The target is an AAA ATPase from Pontibacillus, and its partner here is a helical minibinder of 75 residues. The site spans helices, strands and loops of the target, and mixes aromatic and methionine side chains with charged groups and exposed backbone.

Target sequence: MKRVMVVGCPGAGKSTFSKHLGSVLNEEVYHLDQLFWLPGWVMREREEFISMQQEVMNQESWVIDGNFGATLPVRLEKADTVIWLDPPREVCLYRILKRYALNRNRTRPDMGEGCEEKLDWEFMKYVWNFNRDKRPKLKERLHKASLHKTVHIIKTTKDAERFLENVKIIKQGSTP

Starting binder sequence: MRDQIRAFLANAGTPETVRQLAYLIEMGDPERAIQFLSHAFRTYRDAGAPRLSPEEAEAASDEIIDLLDRALTGD

Predicted structure:
Amino acid sequence: MKRVMVVGCPGAGKSTFSKHLGSVLNEEVYHLDQLFWLPGWVMREREEFISMQQEVMNQESWVIDGNFGATLPVRLEKADTVIWLDPPREVCLYRILKRYALNRNRTRPDMGEGCEEKLDWEFMKYVWNFNRDKRPKLKERLHKASLHKTVHIIKTTKDAERFLENVKIIKQGSTP
Amino acid sequence: MRDQIRAFLANAGTPETVRQLAYLIEMGDPERAIQFLSHAFRTYRDAGAPRLSPEEAEAASDEIIDLLDRALTGD
Repeated sequence: MKRVMVVGCPGAGKSTFSKHLGSVLNEEVYHLDQLFWLPGWVMREREEFISMQQEVMNQESWVIDGNFGATLPVRLEKADTVIWLDPPREVCLYRILKRYALNRNRTRPDMGEGCEEKLDWEFMKYVWNFNRDKRPKLKERLHKASLHKTVHIIKTTKDAERFLENVKIIKQGSTP
Repeated sequence: MRDQIRAFLANAGTPETVRQLAYLIEMGDPERAIQFLSHAFRTYRDAGAPRLSPEEAEAASDEIIDLLDRALTGD
């Protein structure tokens, strides 16, 4: 595998998995969020974001992680391998809640704690419903792509670890 | 999320934040849209830009929610 895209729902662990994969492949990992977001929550212009992705994909090998549905077809065209992190939605939600709870611990109680509490509930409901609604369409698109390229679906942390170990063995001299 | 979008645009919305939210939804990264809203709620009292009128905020909210609904059902 040389041109790899990593996709998955919020909370699926894409960034952690991609970093490990990049280490195993000895490849630089490009996180689409880092290409899209400038300091201070400033969004990169559409044409520039697309151009930056194309510059990365012109390389012989790469790992790109992120969903960004508007540019997904361009990445699918160039990738030889797609890795879909698809853990149960309960796991994804738990990881998001844990991450959000850590942020709440850093906010002052008198800074609108009730408002953040409502935001937390709406956020959980949004993630639960959004992930369900988008997942079937992603599954269909990747199933179609599997007719022409390699698609891996990884549902558990143990499967992810096993996958990375297998890639490491192949890369380190267990060549055909 | 619809209620959060309406509350944000009614209380702190600007033409720029409407464009930013629409762009983010169109790009198809909903986790970042949520994080953007959370950031915007936290910092909105410091915004110096002109706010939307109540009528503009309602219209913008309808547009953003419609865009979100299409993104959830279309691909």

Every structure and outcome below is computed rather than measured, with each effect reflecting how a predicted interface is rated. Each mutant is made from, and compared with, the best design so far, called the template.

## Mutant 1: Y23F

The replacement Y23F, in the binder's second helix, is predicted to bind worse. In the template, Y23 lies against target F36, M43 and R46 and forms hydrogen bonds to the backbone of target R44 and R46. Phenylalanine keeps the ring but lacks the hydroxyl, and the mutant cannot be placed reliably on the target. A ring in this position may need its hydroxyl to satisfy the polar backbone beside it. The starting design remains the template.

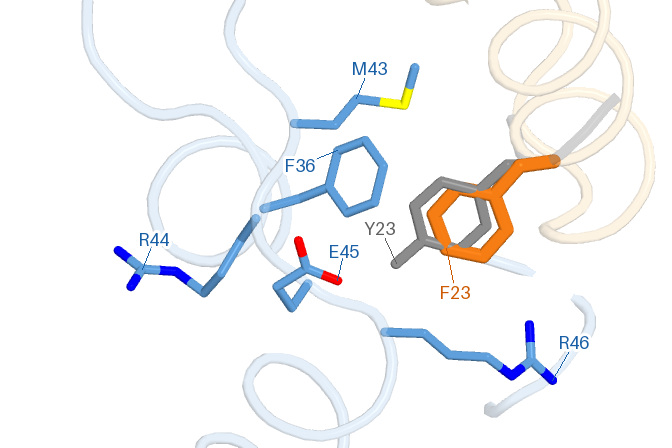
Y23F near target F36, M43, R44 and R46, with the old side chain in gray, the new one in orange and target residues in blue. These views use one predicted model apiece and draw its polar contacts as dashes; the text counts only contacts that most of the models share.

## Mutant 2: E26M and F36E

With E26M in helix 2 and F36E in helix 3, predicted affinity is far lower. The first replacement removes a salt bridge to target R46. The second puts a carboxylate where the binder's own F36 rests on target W37 and M43. Burying a charge against these nonpolar groups is probably costly, but no dependable complex emerges and the two effects cannot be separated. Neither replacement is kept.

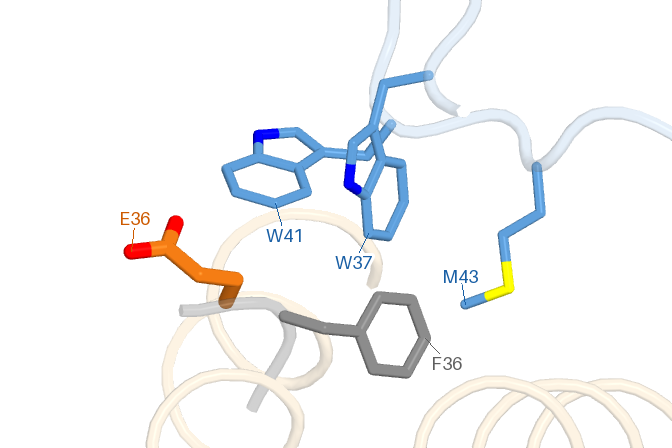
Binder F36E, overlaid on the template's pose, with target W37, W41 and M43.

## Mutant 3: S38E and H39Y

Combining S38E and H39Y in helix 3 leaves predicted affinity about the same. The longer E38 reaches target L119, which serine only grazes. Y39 preserves the histidine's packing against target W41, while its hydrogen bond goes to the backbone of target G40 instead of to W41. Elsewhere, binder L72 gains contact with target Y126 and binder Q4 loses contact with target E122. These exchanges appear to balance, and the template stands.

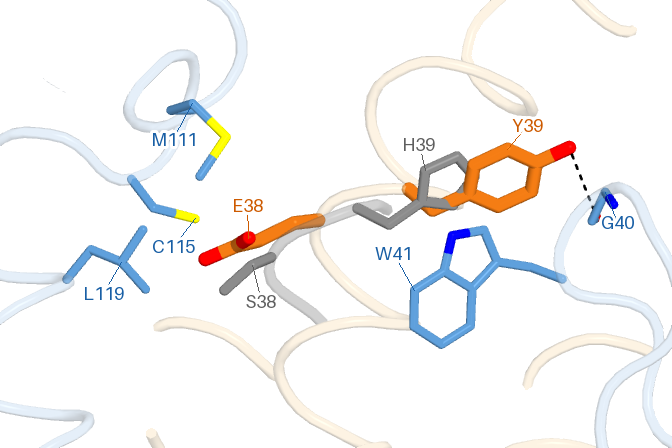
S38E and H39Y with target G40, W41, M111, C115 and L119.

## Mutant 4: P30N, H39Y and A71L

The mutant carrying P30N, H39Y and A71L is predicted to bind about as well as the template. At the start of helix 3, N30 meets target Y126 where proline meets target F130. Y39 again lies on target W41 and bonds to the G40 backbone. In helix 4, position 71 stays marginal, brushing target K137 rather than K134. Binder R32 and F36 pick up target W41, but binder M1 and Q4 lose their packing with target Y126 and L119, respectively. None of the replacements is carried forward.

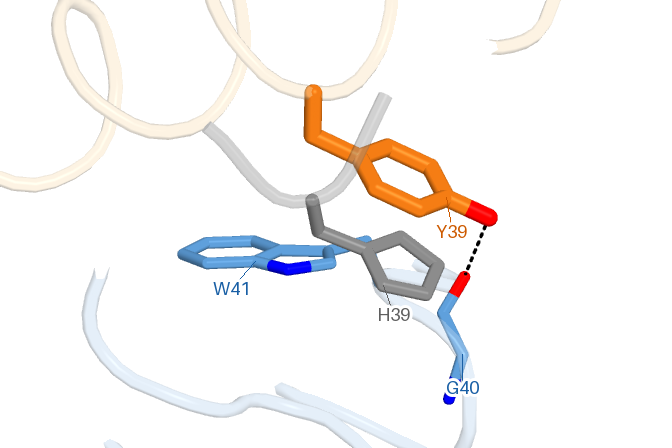
H39Y beside target G40 and W41.

## Mutant 5: M27L, P30W and E31A

Together, M27L, P30W and E31A lower predicted affinity. In the template, M27 ends helix 2 among target F49, F68 and A70, with main-chain hydrogen bonds to target G69 and A70. Binder P30 and E31 touch target F130 and P10, respectively. A branched leucine, a bulky indole and a shortened side chain could each disturb this closely fitted turn, but the mutant's position is too uncertain to show which does. The set is discarded.

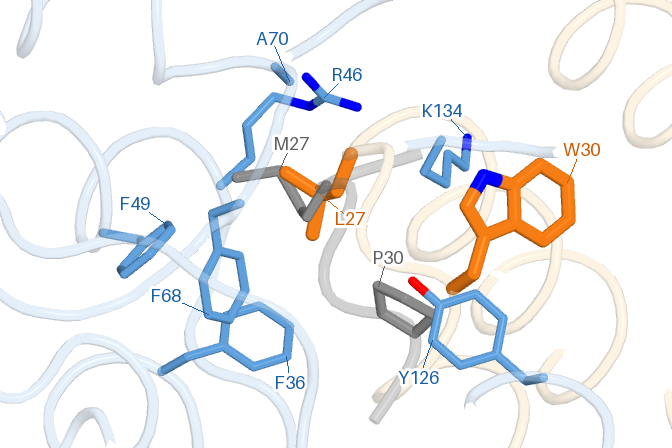
M27L and P30W with target F49, F68, A70, Y126 and K134.

## Mutant 6: L24F

L24F, in helix 2, is predicted to bind worse. The leucine fits against target F36, W37 and M43, a hydrophobic patch that might seem to welcome another ring. Yet the phenylalanine mutant has no well-defined binding mode. A reasonable inference is that space is limited, so a larger, more rigid side chain crowds the patch. The template keeps L24.

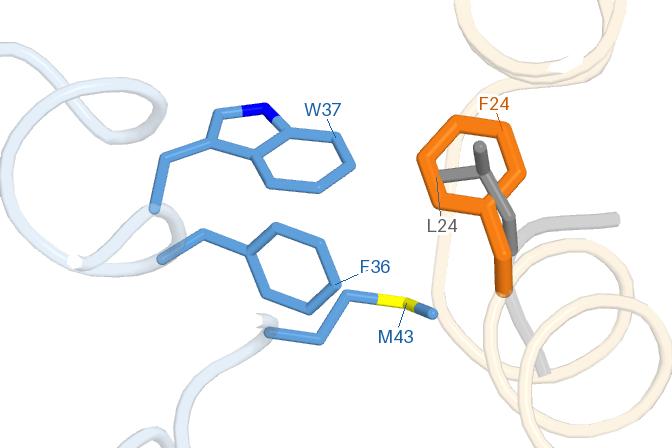
L24F with target F36, W37 and M43.

## Mutant 7: Y23D

After Y23D, predicted affinity is essentially unchanged. Aspartate gives up the tyrosine's packing and backbone hydrogen bonds, and only skims target R46. The binder shifts: its L72 gains target Y126, its Q4 loses target E122, and its E26 no longer pairs with target R46. The contacts do not explain why this is tolerated when Y23F is not, although the shift may compensate. Neither the tyrosine's bonds nor that salt bridge seems indispensable. Y23 stays in the template.

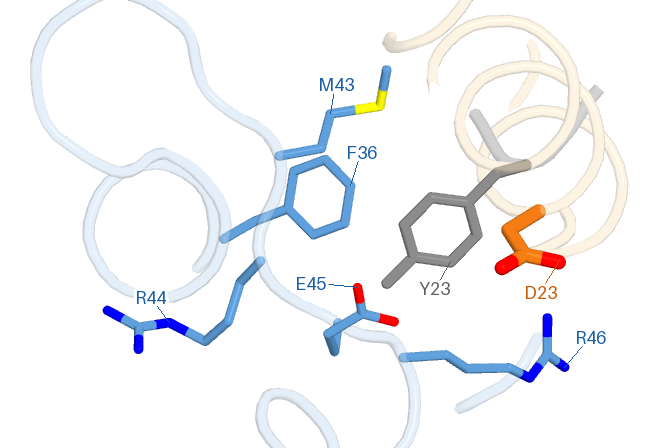
Y23D with target F36, M43, R44, E45 and R46.

## Mutant 8: M1Y, E26K and S38D

M1Y, E26K and S38D give a mutant that is predicted to bind far worse. The template's N-terminal M1 touches target Y126 and makes a backbone hydrogen bond to target E122, while its S38 scarcely reaches target L119. E26K turns the salt-bridge partner of target R46 into a like charge. Repulsion there is a plausible cause, though with three replacements and no trustworthy model of the complex it remains a conjecture. All three are dropped.

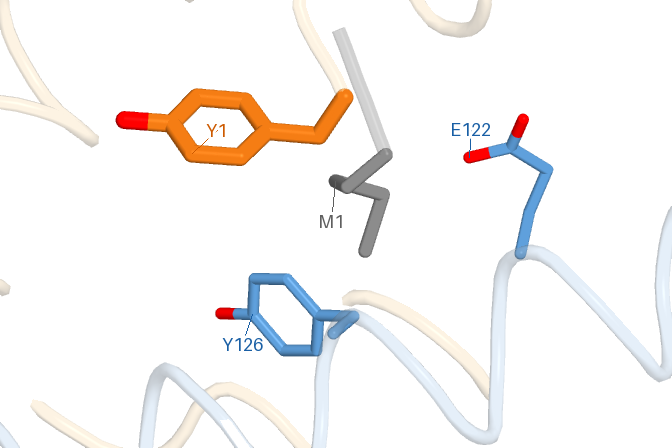
M1Y, overlaid on the template's pose, with target E122 and Y126.

## Mutant 9: D29E, I34K and D75N

With D29E, I34K and D75N, predicted affinity is lower. Binder D29, in the loop before helix 3, sits against target F68 and near the like charge of target D33. The C-terminal D75 has no stable partner. I34, in helix 3, lies on target F123 and Y126, rings that probably suit a hydrocarbon better than a charged lysine. The mutant's placement is unresolved and no replacement is tested alone, so the cause stays open. The template is retained.

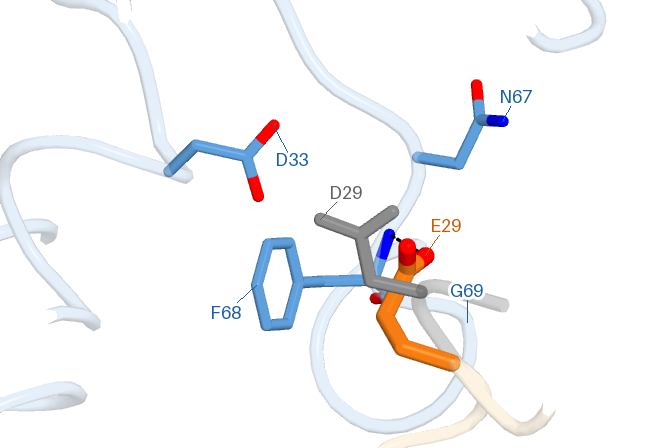
D29E with target D33, N67, F68 and G69.

## Mutant 10: Q4R

Q4R, in helix 1, makes no appreciable difference to predicted affinity. Glutamine contacts target L119 and E122 and forms a hydrogen bond to the L119 backbone. Arginine exchanges these for a salt bridge with target D120. The new ion pair is apparently worth about as much as the contacts it displaces, and it is not adopted.

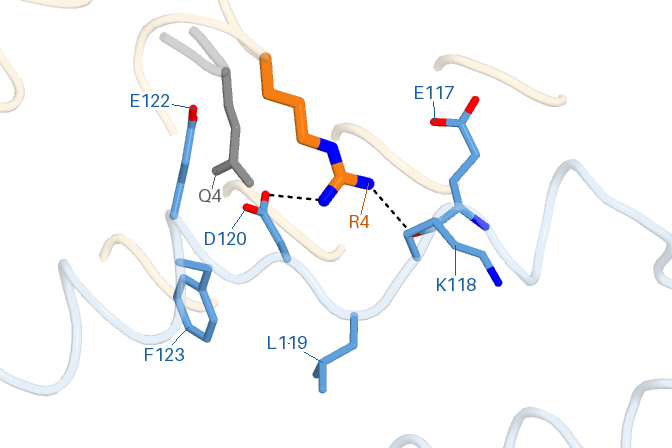
Q4R beside target L119, D120 and E122.

## Mutant 11: D3G and G74L

The pair D3G and G74L is predicted to bind much as the template does. Position 3, in helix 1, has no lasting contact with the target in either form, and position 74, in the C-terminal tail, only grazes target K137 even as leucine. Binder M1 and Q4 lose their packing with target Y126 and L119, which suggests that these N-terminal contacts contribute little. The template is unchanged.

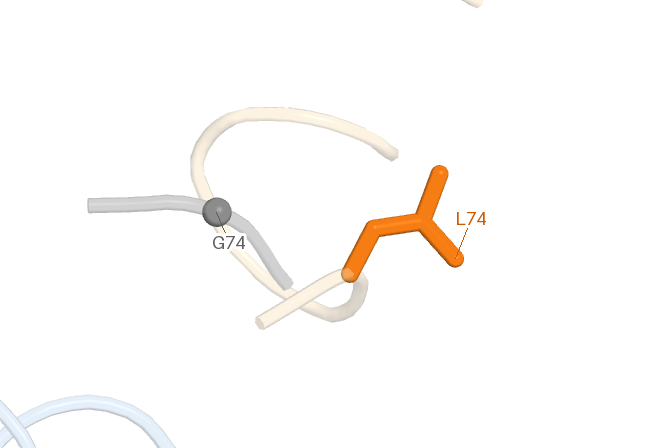
G74L, with the template overlaid on the mutant's pose and no target residue close enough to draw.

## Mutant 12: Q20L

Q20L, in helix 2, lowers predicted affinity. Glutamine rests against target M43, and leucine would ordinarily be a reasonable neighbor for methionine. The mutant nevertheless finds no convincing position on the target. The amide's polarity or the side chain's shape may matter, but the contact alone does not explain the result. Q20 is kept.

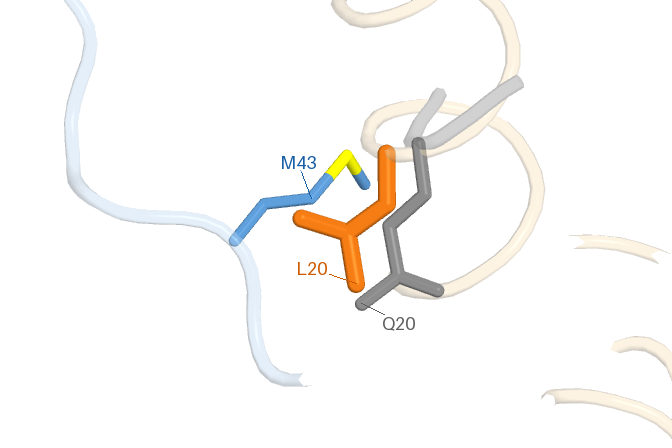
Q20L beside target M43.

## Mutant 13: M27T and F36Y

The mutant with M27T and F36Y is predicted to bind better. The smaller T27 keeps the main-chain hydrogen bonds to target G69 and A70 and the contact with F68, and now leans on target F36 in place of F49 and A70. Binder Y36 retains target W37 and M43 and adds W41. Binder L72 gains target Y126 and the G74 backbone bonds to target K137, while binder M1 and Q4 lose packing with target Y126 and E122.

A closer fit to the aromatic patch may account for the gain, though neither replacement can be credited alone. This mutant becomes the template.

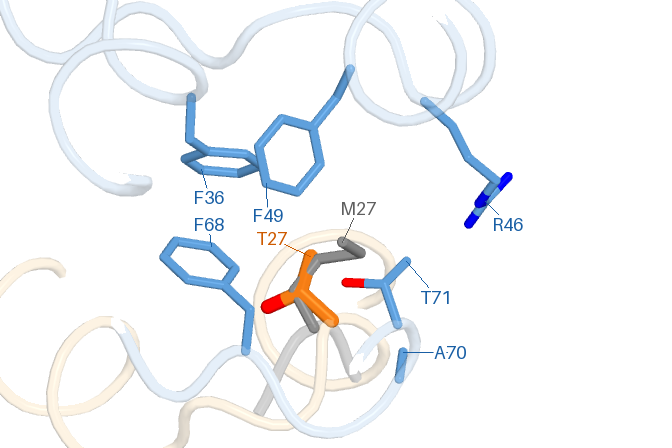
M27T with target F36, F49, F68 and A70.

## Mutant 14: L68R and D75E

L68R and D75E together make predicted affinity far lower. L68, in helix 4, has no consistent target contact, and D75 is only at the fringe of target K137, so the interface contacts offer little explanation. Arginine might disrupt the packing of the binder's own helices, but there is no reliable bound structure in which to check this. Both replacements are set aside.

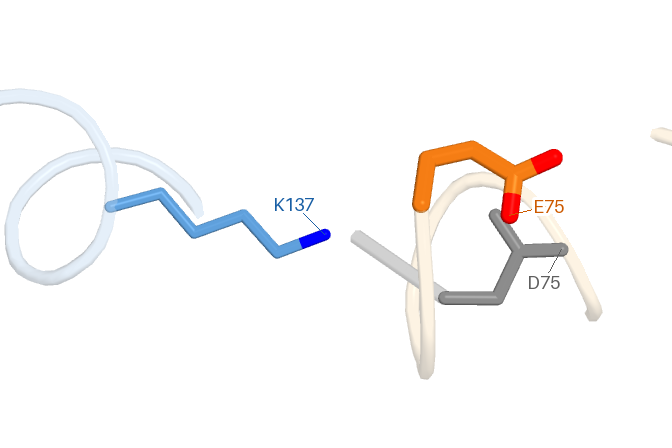
D75E, overlaid on the template's pose, with target K137.

## Mutant 15: D46E

With D46E, predicted affinity is higher. The residue lies in the loop after helix 3, and neither aspartate nor glutamate holds a contact with the target. The charge is conserved and the side chain grows by one methylene. The contacts do not account for the gain, which may arise indirectly through the loop's conformation. E46 joins T27 and Y36 in the template.

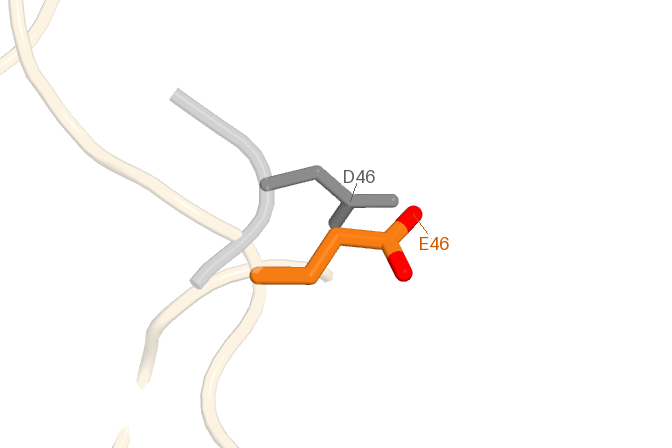
D46E, with no target residue near enough to be shown.

## Mutant 16: Q20E

Q20E is predicted to bind worse. Glutamate lies against target M43 just as glutamine does, so the main difference is a negative charge beside a nonpolar side chain. Taken with Q20L, this suggests that the position suits a residue that is polar but neutral. The template again keeps Q20.

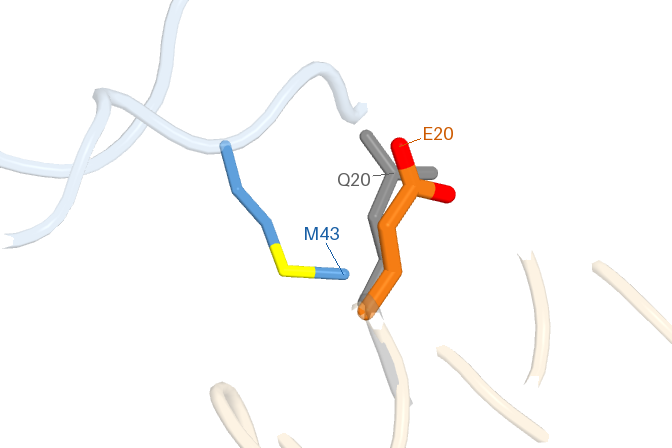
Q20E beside target M43.

## Mutant 17: L24A, G28S and H39Y

Combining L24A, G28S and H39Y raises predicted affinity. A24 still touches target W37 and M43 but no longer reaches target F36. In the loop after helix 2, where glycine makes a main-chain bond to target G69, S28 instead nestles against target F36, W37 and F68 and forms a hydrogen bond to W37. Y39 lies on target W41, as histidine does.

The neighbors adjust. Binder T27 exchanges target F68 for F49 and loses its bonds to target G69 and A70, while binder D29 gains packing with target N67 and a hydrogen bond to its backbone. Alanine may make room for serine to enter the aromatic patch. H39Y appears in two earlier mutants with no net effect, but no mutant isolates any of the three. All are carried forward.

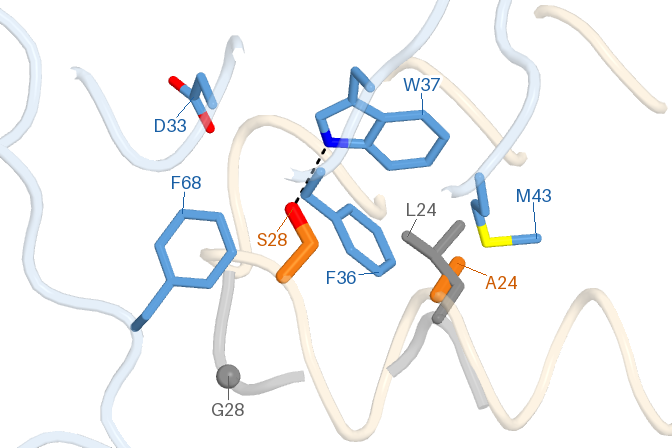
G28S and L24A, with the template overlaid on the mutant's pose, near target F36, W37, M43 and F68.

## The resulting design

The best design overall is mutant 17, which carries L24A, M27T, G28S, F36Y, H39Y and D46E and is predicted to bind far better than the starting binder.

Final binder sequence: MRDQIRAFLANAGTPETVRQLAYAIETSDPERAIQYLSYAFRTYREAGAPRLSPEEAEAASDEIIDLLDRALTGD

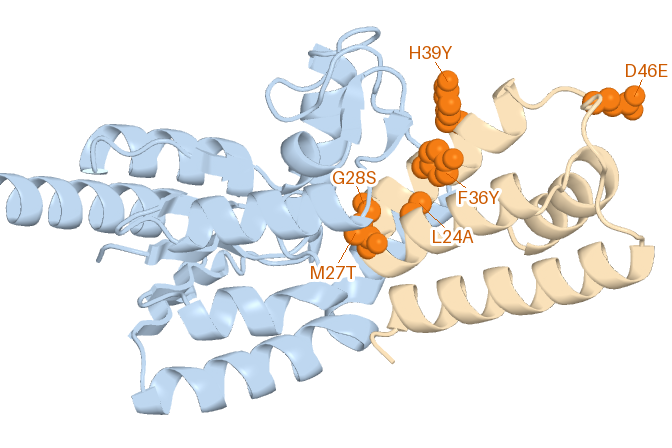
The whole final complex, with the target in pale blue, the binder in pale orange and side chains that differ from the start as orange spheres.

## What the predictions favor

The modelled interface rests on binder helices 2 and 3 and the loop between them, which cover target F36, W37, W41, M43, F49 and F68. The predictions favor a combination of compact residues at the center, A24, T27 and S28, with aromatic rings at binder positions 36 and 39 against the target's tryptophans. A nonpolar residue at binder position 34 appears to suit target F123.

Polar groups complete the fit. Glutamine is preferred at binder position 20 over both leucine and glutamate. Binder Y23 and D29 bond to the target's backbone, while binder E26 and R32 pair with target R46 and D33. Position 23 tolerates aspartate with a shifted pose, but not phenylalanine. Away from the interface, glutamate is favored at binder position 46 for reasons that remain unclear.

The predictions argue against added bulk at binder position 24. Less directly, because the evidence comes from combined replacements, they caution against charges at binder positions 34, 36 and 68, and against methionine or lysine at 26.